Researcher: A leucine on an exposed strand sits at the heart of this site on 6-carboxy-5,6,7,8-tetrahydropterin synthase from Chloroflexota. The design facing it is a 73-residue minibinder.

The target sequence is: MYQLFVEEHFDAAHYLPEYNGKCERLHGHRFKVVVRVEAESVGSDGTAYDFAEIKRLLRELLSQVDHTCLNELGPFSAKAPSSENIAAWLYWELQPRFEDTPVRLANVEVWESPTAGVSYSP

The starting binder is: GRPWDDTPEDRAFFAEAERQARAVFAGLREARRRGDEAALAALRARLRALFREIFDYMERNGIDYTFSFRINQ

Modelled complex:
Amino acid sequence: MYQLFVEEHFDAAHYLPEYNGKCERLHGHRFKVVVRVEAESVGSDGTAYDFAEIKRLLRELLSQVDHTCLNELGPFSAKAPSSENIAAWLYWELQPRFEDTPVRLANVEVWESPTAGVSYSP
Amino acid sequence: GRPWDDTPEDRAFFAEAERQARAVFAGLREARRRGDEAALAALRARLRALFREIFDYMERNGIDYTFSFRINQ
Repeated sequence: MYQLFVEEHFDAAHYLPEYNGKCERLHGHRFKVVVRVEAESVGSDGTAYDFAEIKRLLRELLSQVDHTCLNELGPFSAKAPSSENIAAWLYWELQPRFEDTPVRLANVEVWESPTAGVSYSP
Repeated sequence: GRPWDDTPEDRAFFAEAERQARAVFAGLREARRRGDEAALAALRARLRALFREIFDYMERNGIDYTFSFRINQ
């Protein structure tokens, strides 16, 4: 079993639901996103799948959130844009893109800093 | 990258960006209260433009991609 992964970034701001009446603080981050794909075998060219295609799909999706305030985007109108909810949203947007391929989407990681991240898989 | 509050110029930029963000979020709260969809759309476009300006500034100036604003009150 092979795991392929690509890494991309997007820059965005978000706030999470205020509890207890204090001022909401909006935080800006460079989010790191790591997408992992599983393959059972390599093709005749010695590769399991095209990294450039995974990156292209990911960049296309990230362009919808890059340089935004996530709270004002449709996917996050009812769910707070936590790293957890961002990772899950990215997973389910990407998953259909692999249905007719020899590989499957294993997980999506979202890191709001170099030291704090979350991984989502169903 | 360097912190967002490293120089007087950066501090001035982020202070103005914070002021603008607070004004837009106040407008969004009011537009939501009134159900004003046209105002919501316009304010969302303003917010997108503001954050594009912020992140472009940070990229141009080698600033770490972290910052924090106080947005309600």

How do they fit together?

Modeller: That leucine is the target's L26. The binder's strand and flanking loops pair with the target backbone from E24 to R30, while two binder helices cover the neighbouring surface, including the target's A13, Y15, H67, T68, C69 and E72. The structures and all effects on binding come from a model's assessment of the interface, not from measurement.

Researcher: The starting binder is the current lead. What about R to K at position 48, on its second helix, where arginine only grazes the target's H67, T68 and L73?

Modeller: Predicted affinity is about the same, so the lead stands. Lysine rests against the target's T68 and keeps a long, positive side chain, which probably makes it a fair substitute.

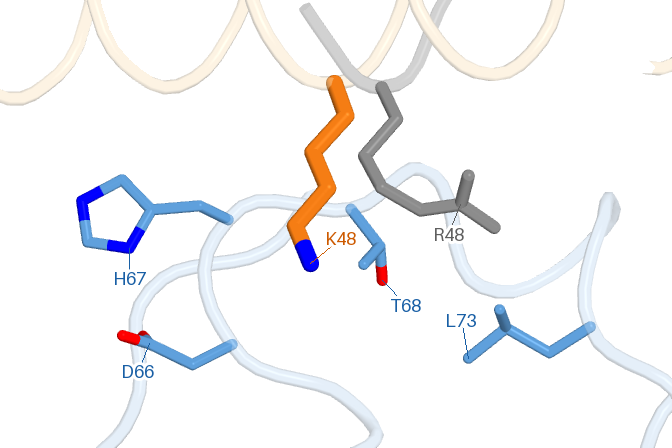
R to K at position 48, with the old side chain gray, the new one orange, and target residues D66, H67, T68 and L73 blue. Dashes in these pictures mark polar contacts in a single prediction; the description keeps to bonds found in a majority of the models.

Researcher: The binder's strand residue F67 lies against the target's L26 and G28, with a backbone hydrogen bond to G28. What does F to I at position 67 do?

Modeller: It is predicted to impair binding. The hydrogen bond survives, but the packing is gone. Glycine has no side chain, so a flat ring may cover that spot better than a short, branched group.

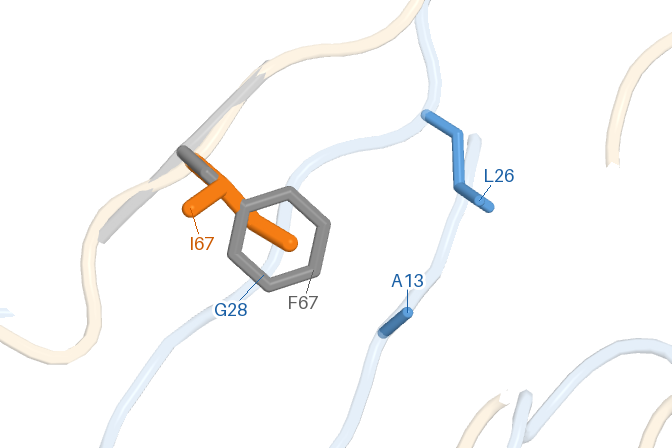
F to I at position 67, with target residues A13, L26 and G28.

Researcher: And F to W at position 25, in the first helix? Phenylalanine touches the target's Y15, L26 and C69.

Modeller: That variant is expected to be a weaker binder. Tryptophan keeps Y15 and L26 but loses C69, suggesting that the larger ring cannot settle into the same space.

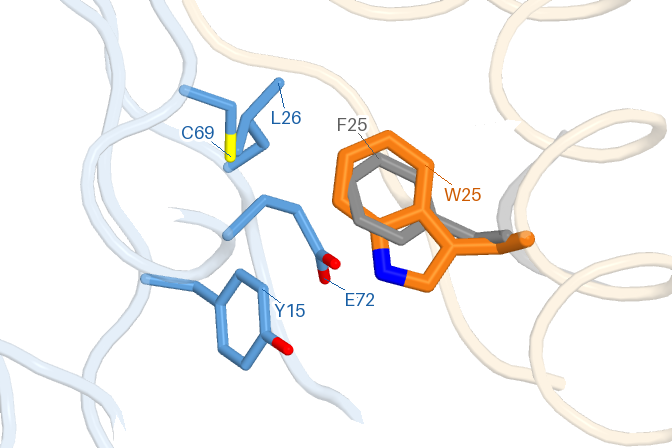
F to W at position 25, with target residues Y15, L26, C69 and E72.

Researcher: The binder's loop residue I71 contacts the target's Y15, E24 and L26, and pairs with the E24 backbone. How does I to L at position 71 fare?

Modeller: Predicted binding hardly changes. Leucine makes the same contacts, so the branching of the side chain seems unimportant here.

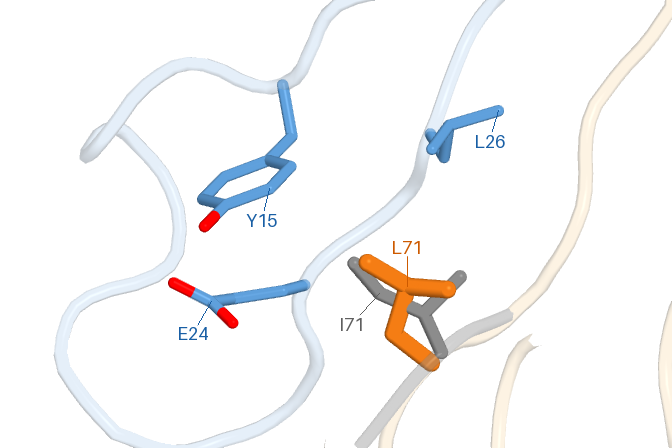
I to L at position 71, with target residues Y15, E24 and L26.

Researcher: What about F to L at position 69, in the strand? Phenylalanine's only contact is a backbone hydrogen bond with the target's L26.

Modeller: This is predicted to improve binding, and the variant becomes the current lead. Leucine keeps the bond and also nestles against L26, while the binder's F51 gains contact with the target's H67. A smaller hydrophobic side chain may let the surfaces fit more closely.

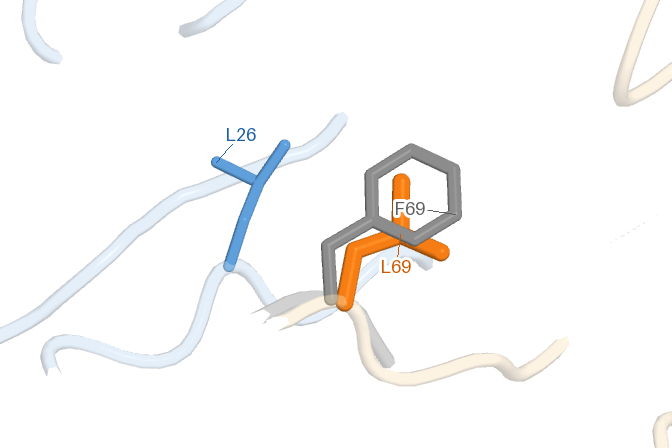
F to L at position 69, with target residue L26.

Researcher: In this lead, the binder's R48 leans on the target's H67. What happens with R to L at position 48?

Modeller: Predicted affinity is much lower, so arginine stays. Leucine touches the target's T68 instead, and the binder's F51 loses H67. Since lysine is tolerated, the position probably needs length, positive charge or both.

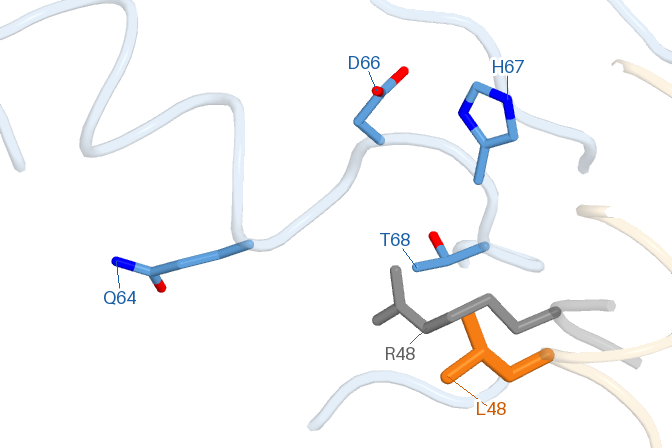
R to L at position 48, with target residues Q64, D66, H67 and T68.

Researcher: And N to T at position 72? This loop asparagine touches the target's C23 and E24 and hydrogen-bonds to the E24 backbone.

Modeller: The variant is expected to bind about as well, and is not carried forward. Threonine loses C23 but preserves the bond and packing with E24, which may be enough. Elsewhere, the binder's R44 gains packing against the target's E72.

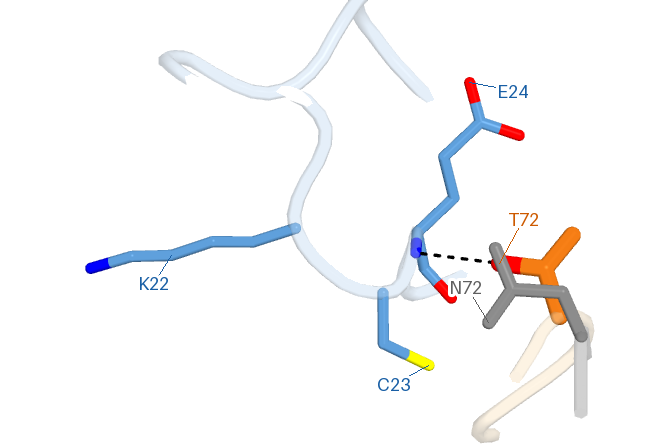
N to T at position 72, with target residues K22, C23 and E24.

Researcher: On the strand, the binder's R70 touches the target's C23 and R25, putting like charges close together. What does R to N at position 70 do?

Modeller: It leaves predicted affinity about level. Asparagine only brushes R25, and the binder's F51 loses the target's H67. Relief from repulsion may offset the lost packing.

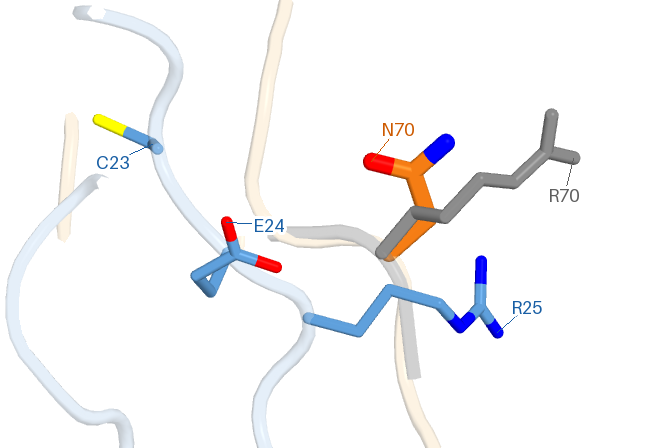
R to N at position 70, with target residues C23, E24 and R25.

Researcher: What about L to K at position 28, where the first helix rests on the target's E72?

Modeller: The replacement is predicted to impair binding. Lysine forms a salt bridge with E72, and the binder's L47 gains contact there, but the binder's R32 loses its own bridge to that glutamate. The binder's F25 and F51 also lose the target's C69 and H67, respectively. The new charge pair seems to displace an existing one while disturbing the packing.

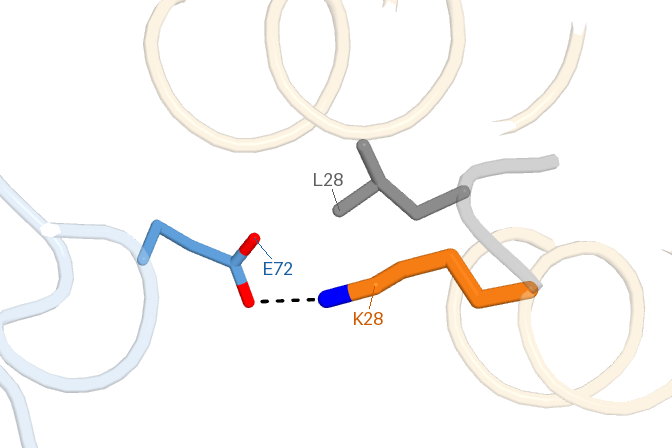
L to K at position 28, with target residue E72.

Researcher: From the second helix, the binder's F55 spans the target's D11, A12, G28, H29 and H67. How does F to L at position 55 compare?

Modeller: Predicted affinity is lower. Leucine reaches only D11 and H67, so the ring's breadth is probably needed to cover this patch.

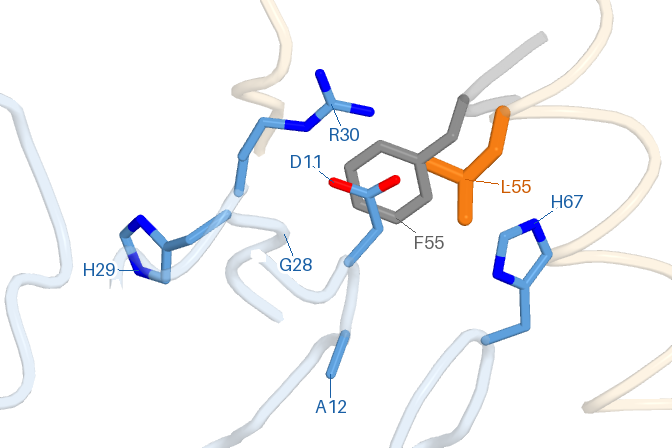
F to L at position 55, with target residues D11, A12, G28, H29, R30 and H67.

Researcher: And L to Y at position 69? Leucine both packs against the target's L26 and pairs with its backbone.

Modeller: This is expected to be a far weaker binder. Tyrosine retains only the backbone bond, and the binder's F51 loses the target's H67 and T68. Together with the phenylalanine result, this suggests that a ring fits poorly here, and the hydroxyl may add to the difficulty.

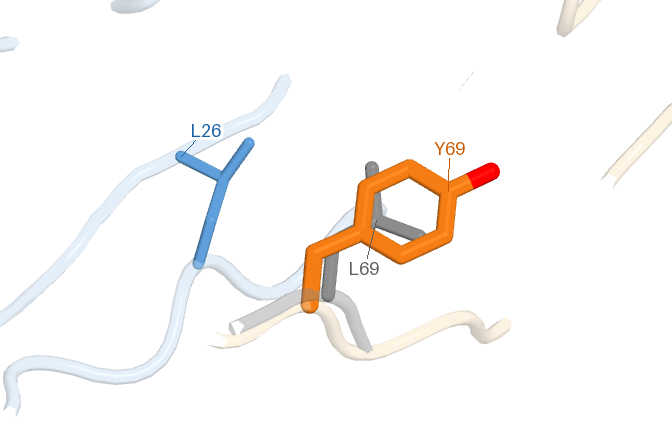
L to Y at position 69, with target residue L26.

Researcher: Just before the strand, the binder's Y65 lies against the target's R30, and their backbones share a hydrogen bond. What about Y to M at position 65?

Modeller: Predicted affinity is higher, making this the current lead, with the binder's L69 retained. Methionine keeps the same contacts, and the binder's R44 gains packing on the target's E72. A flexible chain may follow the arginine of the target more easily, but the contacts do not clearly explain the gain.

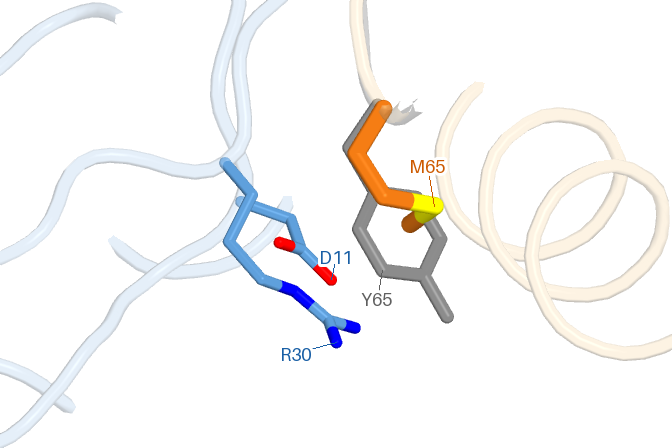
Y to M at position 65, with target residues D11 and R30.

Researcher: What does F to L at position 51 do? This second-helix ring sits among the target's A13, L26, H67, T68 and C69.

Modeller: The variant is expected to be a stronger binder and takes over as the current lead. Leucine gives up L26 and keeps the rest. Perhaps it fits the hollow with less crowding, since no added contact accounts for the result.

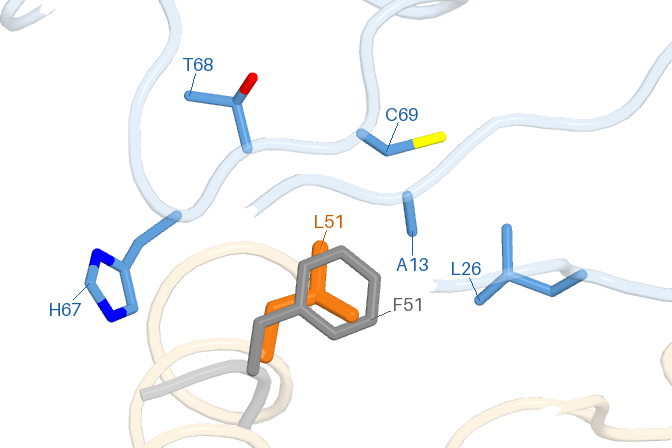
F to L at position 51, with target residues A13, L26, H67, T68 and C69.

Researcher: How does R to K at position 48 fare in this background, where arginine touches the target's T68?

Modeller: Predicted binding is again essentially unchanged, and arginine stays. Lysine hydrogen-bonds to the backbone of the target's D66 instead, consistent with either long, positive residue finding a partner along this loop.

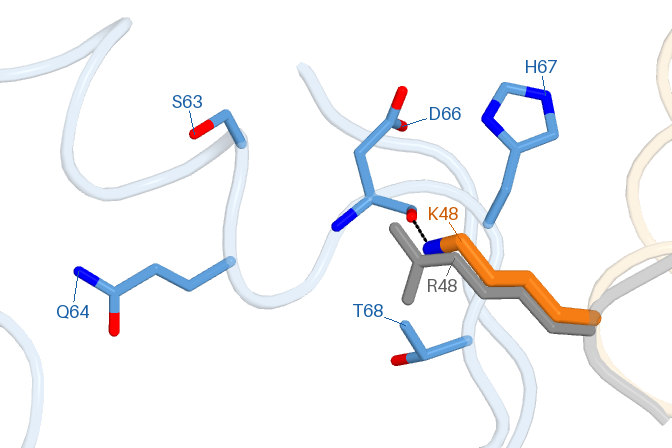
R to K at position 48, with target residues S63, Q64, D66, H67 and T68.

Researcher: And T to D at position 66, where the strand's threonine hydrogen-bonds to the backbone of the target's G28?

Modeller: There is little change in predicted affinity. Aspartate only skims the target's G28 and H29, while the binder's L51 and F55 lose the target's H67 and H29, respectively. The threonine's bond appears dispensable.

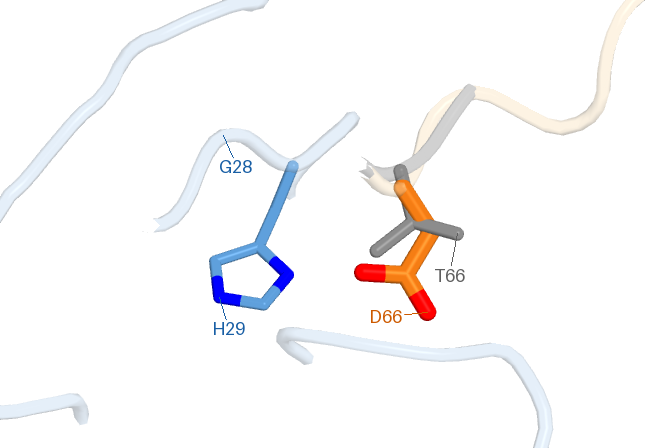
T to D at position 66, with target residues G28 and H29.

Researcher: The binder's R52, on the second helix, rests against the target's H67. What about R to N at position 52?

Modeller: Binding is expected to be similar. Asparagine hydrogen-bonds to H67, the binder's R48 bonds to that residue's backbone, and the binder's M65 reaches the target's D11. However, the binder's F55 loses the target's G28 and H29, and the binder's T66 loses its bond to G28. The gains and losses may cancel.

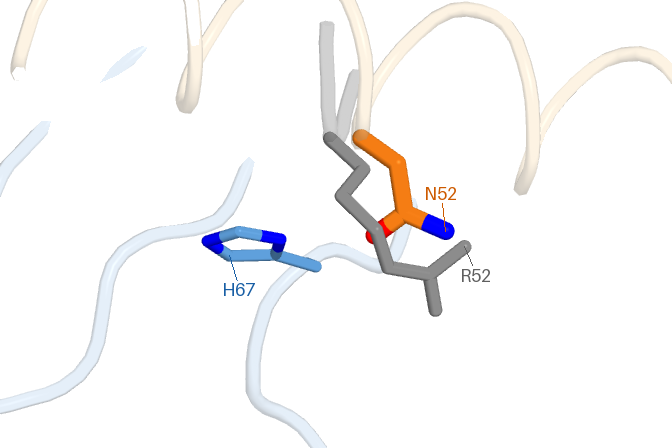
R to N at position 52, with target residue H67.

Researcher: What happens with S to Q at position 68? This strand serine hydrogen-bonds to the target's R25 through both backbone and side chain.

Modeller: Predicted affinity holds roughly steady. Glutamine trades those bonds for packing against the target's H27, apparently an even exchange.

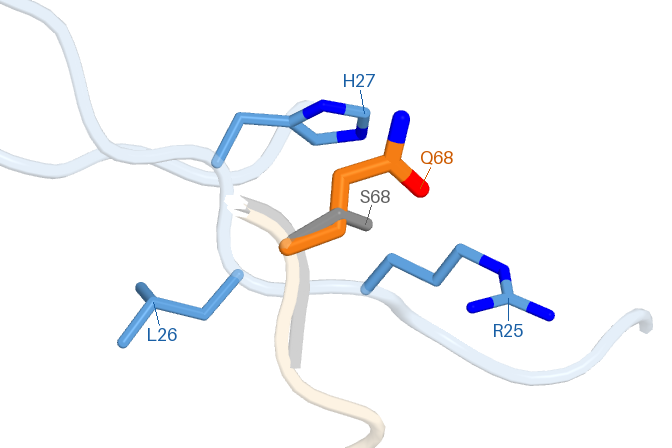
S to Q at position 68, with target residues R25, L26 and H27.

Researcher: And L to E at position 69? In the current lead, leucine shows just its backbone bond with the target's L26.

Modeller: That is predicted to impair binding. The bond remains, so the contacts offer no explanation. Placing a charge beside the hydrophobic L26 is plausibly the cost.

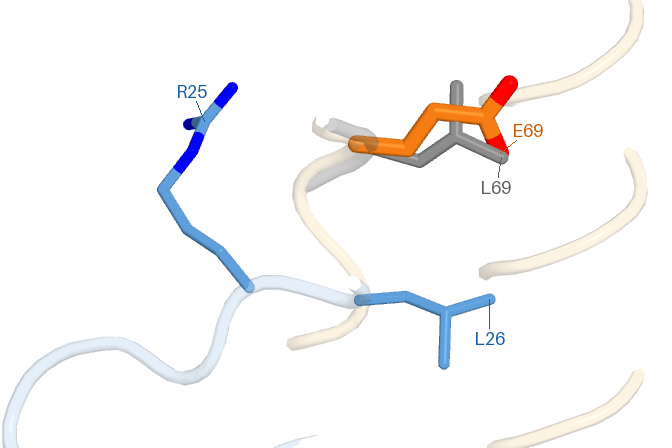
L to E at position 69, with target residues R25 and L26.

Researcher: The binder's I71 now touches the target's Y15, E24, R25 and L26, and still pairs with the E24 backbone. What does I to A at position 71 do?

Modeller: Predicted binding is about the same, so isoleucine stays. Alanine keeps only the L26 contact, but the binder's N72 gains packing on the target's Y15 and a hydrogen bond to E24, which may compensate.

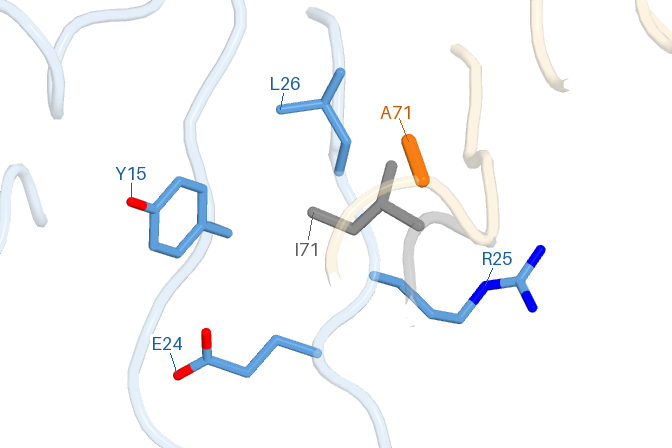
I to A at position 71, with target residues Y15, E24, R25 and L26.

Researcher: Which design comes out best overall?

Modeller: The one combining F to L at position 69, Y to M at position 65 and F to L at position 51. Its predicted affinity is far higher than the starting binder's, and its interface is modelled with confidence.

Its sequence is: GRPWDDTPEDRAFFAEAERQARAVFAGLREARRRGDEAALAALRARLRALLREIFDYMERNGIDMTFSLRINQ

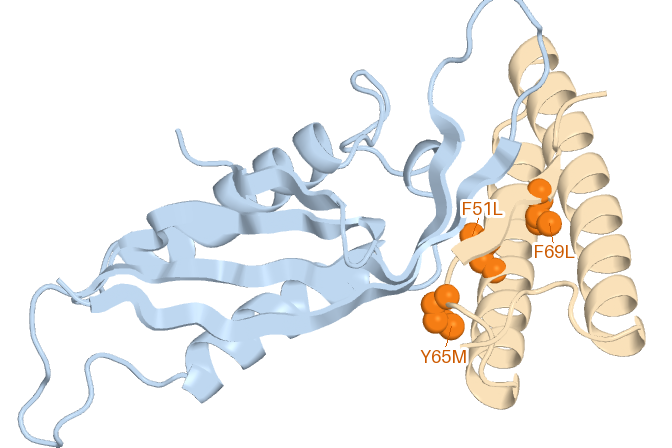
The whole final complex, with the target pale blue, the binder pale orange, and side chains that differ from the start as orange spheres.

Researcher: So what does this target want from a binder?

Modeller: The predictions favor backbone pairing from binder positions 65, 67, 69 and 71 to the target's R30, G28, L26 and E24, supported by hydrophobic side chains sized to each spot. On the binder, they prefer leucine to phenylalanine at 51 and 69, and methionine to tyrosine at 65. Smaller is not always better, though: phenylalanine is favored at 55 and 67, over the target's G28, and also suits 25, beside the target's Y15 and L26.

Around that core, they favor arginine or lysine at binder position 48, and the best design keeps salt bridges from its R32 and R44 to the target's E72. Binder positions 52, 66, 68, 70, 71 and 72 tolerate the replacements examined. The choices to avoid, according to the predictions, are a ring or a negative charge at 69, tryptophan at 25, smaller aliphatic residues at 55 or 67, leucine at 48, and a lysine at 28 that may compete for the target's E72.